Designing an antibody Fv against an ECF-type sigma factor

The target is an ECF-type sigma factor from Sphingomonadaceae, possibly a single domain of it: MNDSHDPALLERLEDALLRLPRIQRDIFLAVRLDALSYGEIAERTGLTKRQVERLFAKALGNFSRNLRDPLRQRWRRWLR

The starting Fv, numbered sequentially along each chain, is: VH: QVQLVQSGAEVKKPGASVKVSCKASGYIFIFYLMHWVRQAPGQGLEWMGRIDAEDGTTKYAPRLQDRVTMTRDTSTSTVYMELSSLRSEDTAVYYCARGLEFIFDLYWGQGTTVTVSS VL: DVVMTQSPLSLPVTLGQPASISCKSSQSLVRSNGQTDLHWFQQRPGQSPRRLIYKVSNRASGVPDRFSGSGSGTDFTLKISRVEAEDVGVYYCMQSLELPWTFGQGTRLEIK

All structures here are computer models, and all binding outcomes are predicted from them rather than measured.

The first design combines heavy-chain I28S and F102S. Predicted affinity falls below that of the starting Fv, which remains the incumbent, the best design so far. Originally, I28 in CDR-H1 rests against target L33, while F102 in CDR-H3 lies against target R22 and I23 and makes a backbone hydrogen bond to target D26. The double serine variant has no reliable modeled pose. Lost nonpolar surface is a plausible cause, but neither change can be blamed alone.

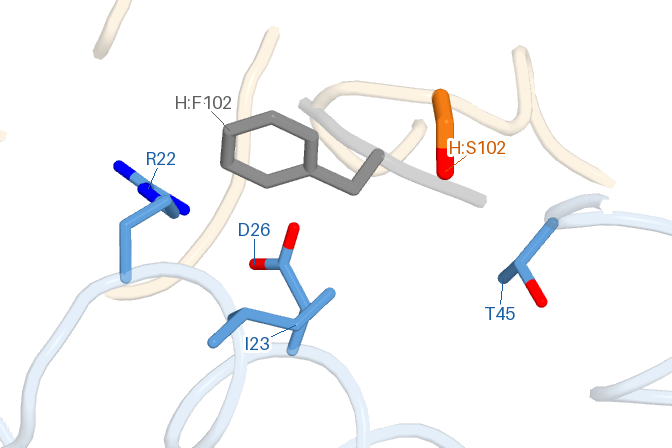
Heavy-chain F102S, with the old side chain in gray, the new one in orange, and target R22, I23, D26 and T45 in blue. Only one of the repeated predictions is pictured each time, with dashes for its possible hydrogen bonds; the description keeps to bonds found in a majority of the models.

Heavy-chain L100H makes the predicted interaction weaker than the incumbent's and is dropped. The leucine, in CDR-H3, touches target D26. With histidine the binder cannot be placed with confidence, so there are no new contacts to compare. A rigid, polar ring may fit this position less well than an aliphatic side chain.

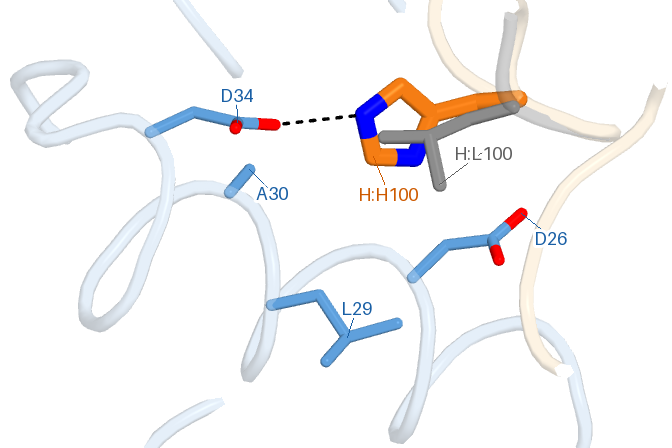
Heavy-chain L100H with target D26, L29, A30 and D34.

The effect of heavy-chain F31L is to improve predicted binding, and this design becomes the incumbent. In CDR-H1, the phenylalanine meets target E14, L17, L18 and L29. Leucine keeps the contacts with the target leucines and trades E14 for R25, while heavy-chain I28 and I30 gain contact with target E14. A smaller hydrophobic side chain probably still satisfies this leucine-rich patch while letting the loop settle against the helix.

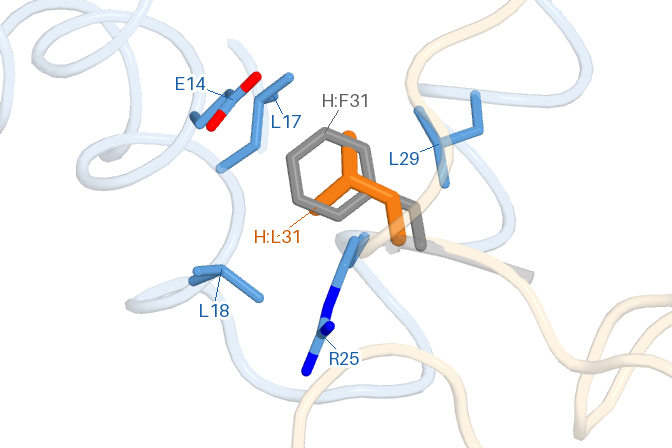
Heavy-chain F31L among target E14, L17, L18, R25 and L29.

Once heavy-chain I30F and light-chain N58Y are introduced, the Fv is predicted to become a weaker binder, and neither change is kept. Heavy-chain residue 30 still touches target E14 and L18, and light-chain residue 58, in CDR-L2, still touches target E43. The rings add bulk without finding new partners, but the contacts do not explain the loss.

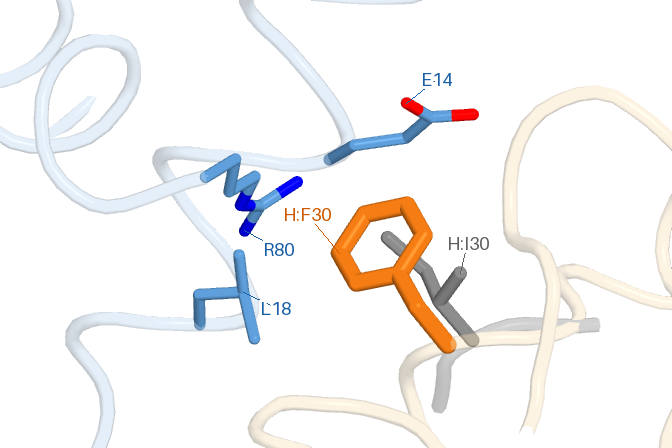
Heavy-chain I30F with target E14, L18 and R80.

With heavy-chain I28F and F102Y, the modeled interaction strengthens, and both changes pass into the incumbent. F28 meets target E14 and L33, as the isoleucine does. Y102 preserves the contacts with target R22 and I23 and the backbone hydrogen bond to target D26. The ring at 28 may cover its partners more fully, and a hydroxyl at 102 may suit the charged surroundings, but their contributions cannot be separated.

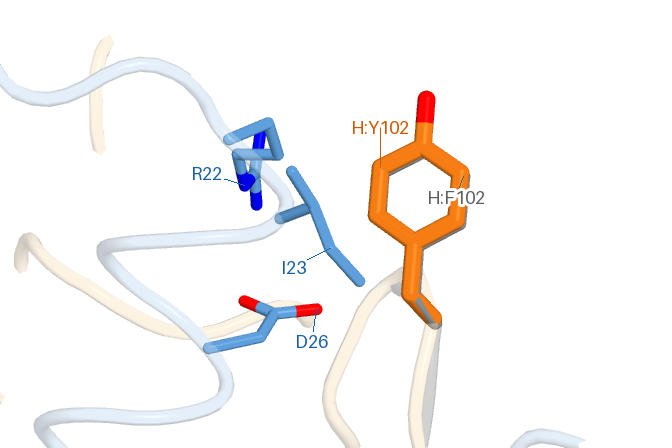
Heavy-chain F102Y beside target R22, I23 and D26.

Predicted affinity after heavy-chain A53P and light-chain S96D stands above the incumbent's, so both are carried forward. Neither position, in CDR-H2 and CDR-L3 respectively, holds a lasting contact with the target before or after. Elsewhere, heavy-chain Y32 gains packing against target D34. The benefit is presumably indirect: proline could stiffen its loop, or aspartate could complement the arginine-rich target from a distance.

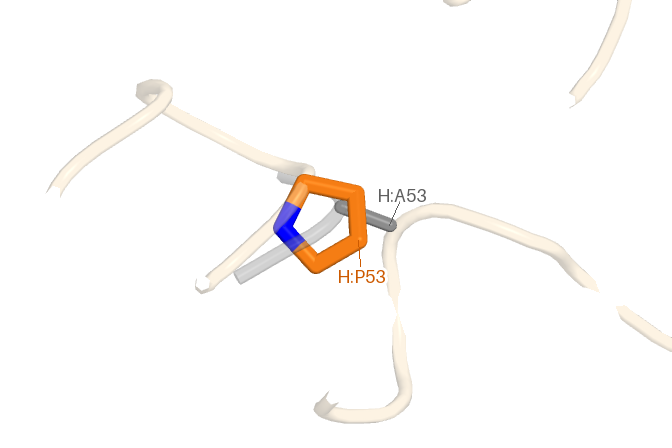
Heavy-chain A53P, with no target residue near enough to draw.

Relative to the incumbent, heavy-chain F28I and L33F make the predicted interaction weaker, and the pair is set aside. In the incumbent, F28 now reaches target L10, E14 and L33, whereas isoleucine keeps only E14. Heavy-chain residue 33 stays against target R22, but the salt bridge from heavy-chain D52 to that arginine disappears. Packing is also lost between heavy-chain Y32 and target D34, and between heavy-chain L100 and target L29. Either reduced hydrophobic coverage or a disturbance around the arginine could account for the result.

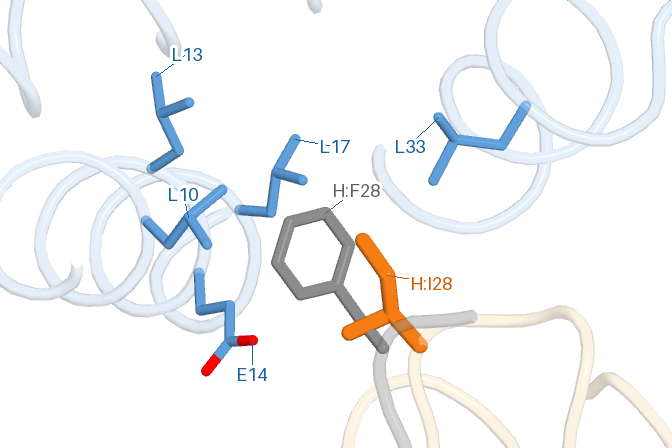
Heavy-chain F28I with target L10, L13, E14, L17 and L33.

Heavy-chain Y102V reduces predicted binding and is not retained. Valine touches target I23 and D26 and keeps the backbone hydrogen bond, but it gives up the tyrosine's contact with target R22. Heavy-chain F28 also loses target L10. An aromatic ring can lie along an arginine side chain, and valine is probably too short to do the same.

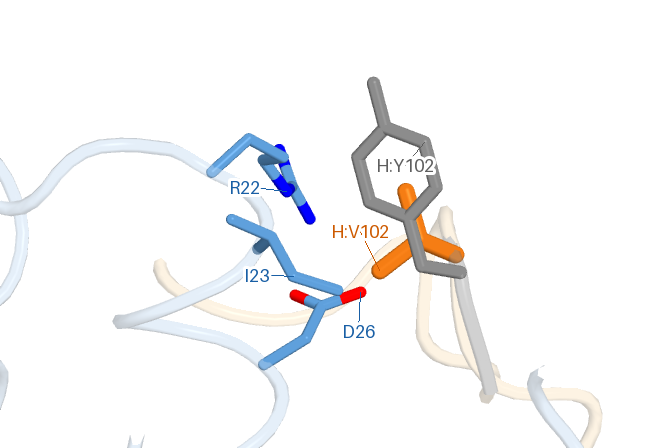
Heavy-chain Y102V beside target R22, I23 and D26.

Once heavy-chain L33Y is introduced, the Fv is expected to bind about as tightly as before, so the incumbent stays. Tyrosine takes over the leucine's contact with target R22. The salt bridge from heavy-chain D52 to target R22 is lost, along with the contact of heavy-chain L100 with target L29 and the hydrogen bond from light-chain Y54 to target E43. Either the ring compensates or these interactions contribute little; the contacts do not say which.

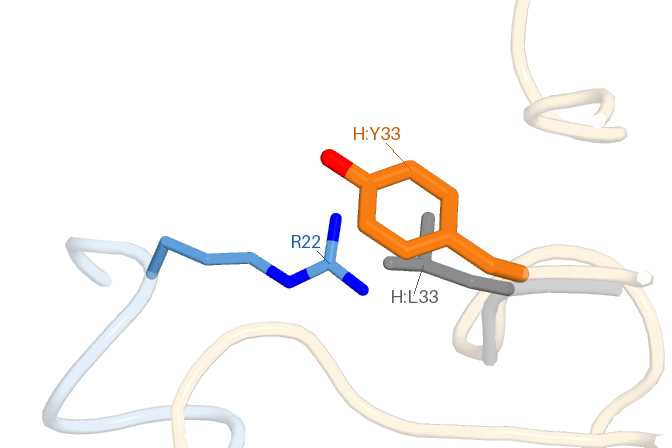
Heavy-chain L33Y next to target R22.

With heavy-chain I30V, the predicted interaction is essentially unaltered, and the incumbent keeps its isoleucine. Both side chains touch target E14 and L18. Valine has the same beta-branched shape with one carbon fewer, which suggests that the extra carbon does little here.

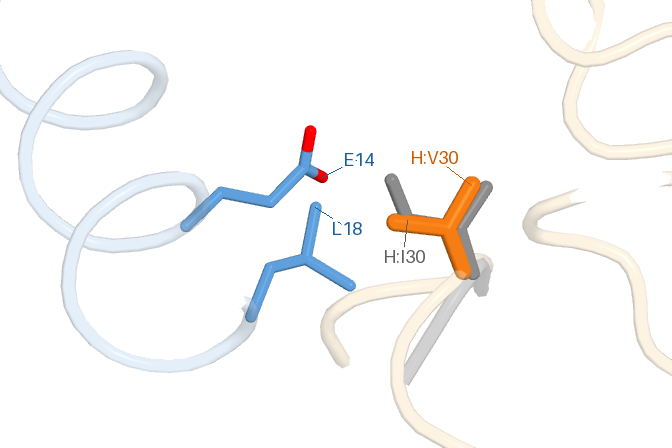
Heavy-chain I30V with target E14 and L18.

Computed affinity after heavy-chain I103W stands far below the incumbent's, and the change is discarded. The isoleucine, in CDR-H3, nestles among target D26, I27, I41, R44 and T45, spanning two helices. Tryptophan keeps target I41, R44 and T45 but exchanges D26 and I27 for A30 and L36. The indole appears too large for the original niche, and its new hydrophobic neighbors do not seem to repay the displacement.

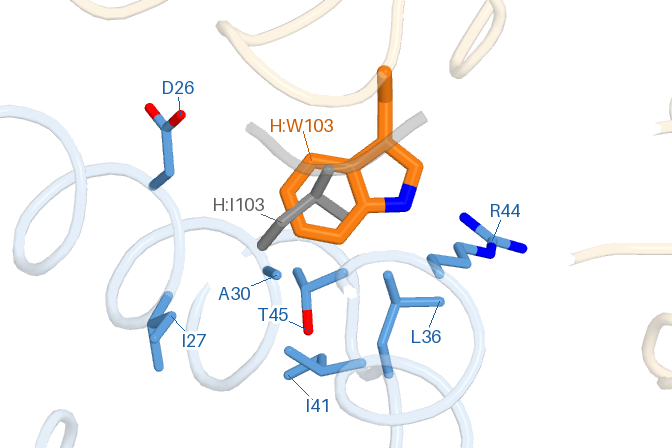
Heavy-chain I103W among target D26, I27, A30, L36, I41, R44 and T45.

Together, heavy-chain R98G and D105Y make the predicted interaction much weaker, leaving the incumbent in place. At the two ends of CDR-H3, R98 forms a salt bridge with target D34, and D105 forms one with target R44. Both bridges vanish. Glycine makes no persistent contact, while Y105 touches target D34 and L36 and, like heavy-chain Y107, gains a hydrogen bond to D34. Contacts also shift around CDR-H1, and light-chain Y54 loses target E43. Neutral hydrogen bonds seem a poor substitute for paired charges, although glycine may also loosen the loop.

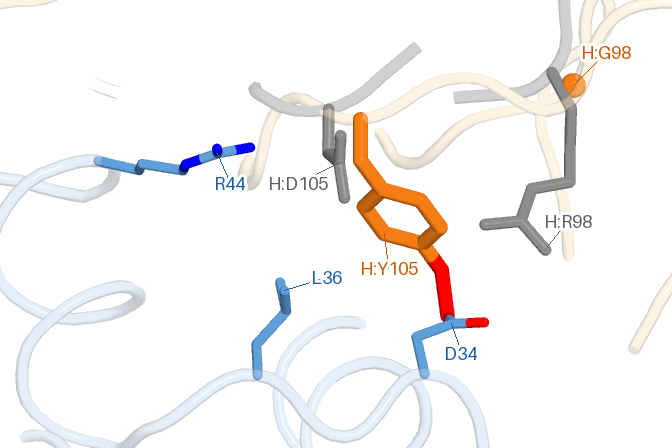
Heavy-chain R98G and D105Y with target D34, L36 and R44.

The joint effect of heavy-chain I30F and L100H is a large reduction in predicted binding, and neither is adopted. F30 retains target E14 and L18 and adds a backbone hydrogen bond to E14. H100 retains target D26 and L29 and adds a hydrogen bond to target D34. The light chain gains contacts too, but heavy-chain I103 loses target I41, and light-chain Y54 loses its hydrogen bond to target E43. New hydrogen bonds may not cover the cost of poorer fit or of shedding water. L100H has already fared worse alone, making it a likely contributor.

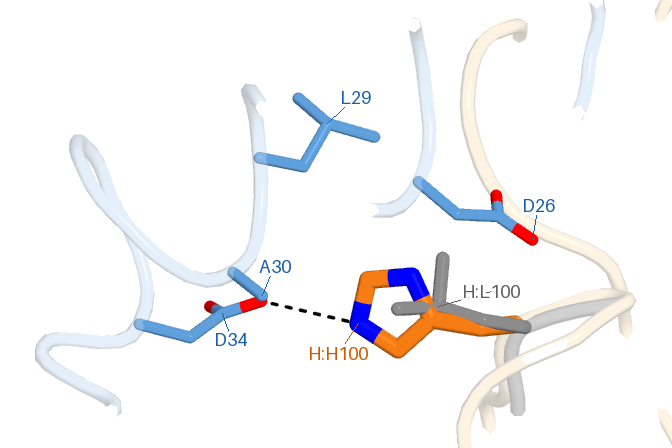
Heavy-chain L100H near target D26, L29, A30 and D34.

Once heavy-chain L31W and light-chain K55Y are introduced, the Fv becomes a far weaker binder in the model, and the incumbent stands. In the incumbent, L31 fits against target E14, L17, L18 and L29, and K55, in CDR-L2, lies alongside target R44. The variant yields no trustworthy bound arrangement. Crowding by tryptophan would agree with the earlier advantage of leucine over phenylalanine, but the light-chain change may share responsibility.

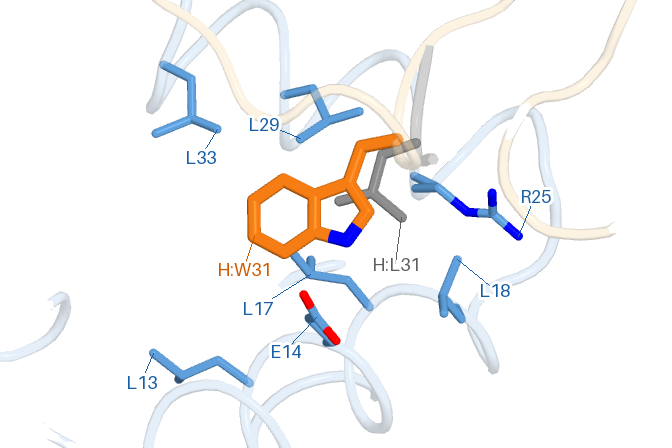
Heavy-chain L31W among target L13, E14, L17, L18, R25, L29 and L33.

With heavy-chain Y102D and light-chain N58L, the predicted interaction weakens sharply, and both are dropped. D102 keeps target I23 and the backbone hydrogen bond, but it loses target R22 and brings a negative charge close to target D26. Light-chain L58 touches target E43, as the asparagine does. Heavy-chain I103 again loses target I41, and light-chain Y54 its hydrogen bond. Repulsion between the aspartates and loss of the ring are likely causes, though this design does not isolate them.

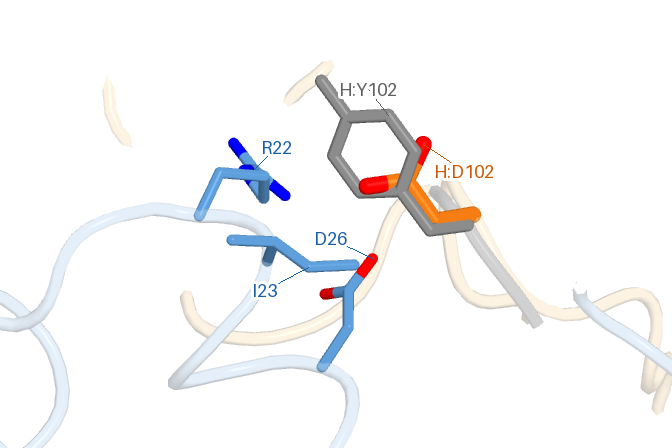
Heavy-chain Y102D beside target R22, I23 and D26.

Expected affinity after heavy-chain L31N and Y102F lies far below the incumbent's, so neither is kept. N31 hydrogen bonds to the backbone of target E14 and L18 and touches target L17, but loses target L29. F102 leaves target R22 and I23 for D26, A30, I41 and T45, giving up its backbone hydrogen bond. Because phenylalanine holds the usual position in the starting Fv, the missing hydroxyl alone is unlikely to explain this shift. A polar amide in the leucine patch may unsettle the wider interface.

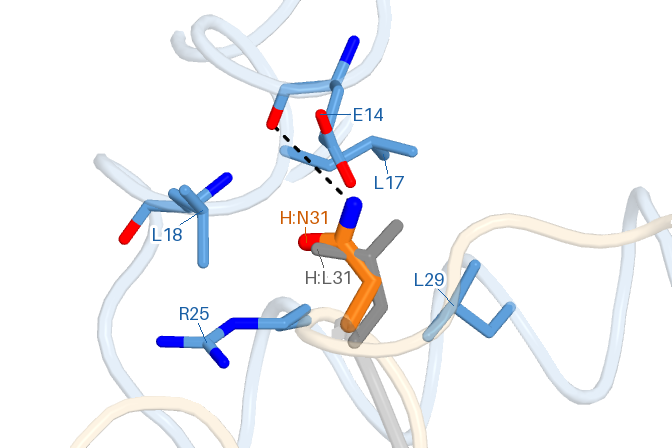
Heavy-chain L31N among target E14, L17, L18, R25 and L29.

The best design overall carries heavy-chain I28F, F31L, A53P and F102Y with light-chain S96D. It is predicted to bind far better than the starting Fv, with moderate confidence in the modeled interface. Its sequence is: VH: QVQLVQSGAEVKKPGASVKVSCKASGYFFILYLMHWVRQAPGQGLEWMGRIDPEDGTTKYAPRLQDRVTMTRDTSTSTVYMELSSLRSEDTAVYYCARGLEYIFDLYWGQGTTVTVSS VL: DVVMTQSPLSLPVTLGQPASISCKSSQSLVRSNGQTDLHWFQQRPGQSPRRLIYKVSNRASGVPDRFSGSGSGTDFTLKISRVEAEDVGVYYCMQDLELPWTFGQGTRLEIK

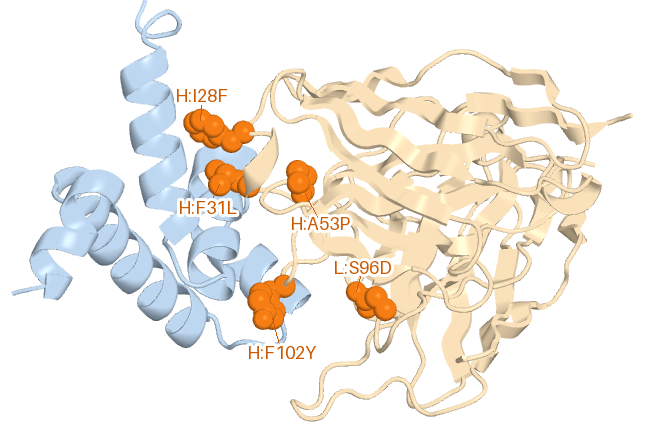
The final complex, with the target in pale blue, the binder in pale orange and the side chains that differ from the start as orange spheres.

Against this target, the predictions favor an interface carried mainly by the heavy chain, with hydrophobic side chains matched in size to their sites. In CDR-H1, that means phenylalanine at 28 reaching target L10 and L33, isoleucine or valine at 30, and leucine at 31 against target L17, L18 and L29. In CDR-H3, it means leucine at 100, an aromatic residue such as tyrosine at 102 beside target R22 and I23, and isoleucine at 103 between target I27 and I41.

Around this core, the favored design pairs charges: heavy-chain D52, E54, R98 and D105 meet target R22, R25, D34 and R44, respectively, although the D52 bridge can be lost without clear cost. Light-chain Y54, K55 and N58 cover target E43 and R44, while heavy-chain P53 and light-chain D96, tested only together, appear to help indirectly. The predictions argue against tryptophan at heavy-chain 103, histidine at 100 and small residues at 102. On the less direct evidence of paired changes, they also discourage very bulky or polar residues at heavy-chain 31, an acidic side chain at 102 beside target D26, and removal of the CDR-H3 salt bridges.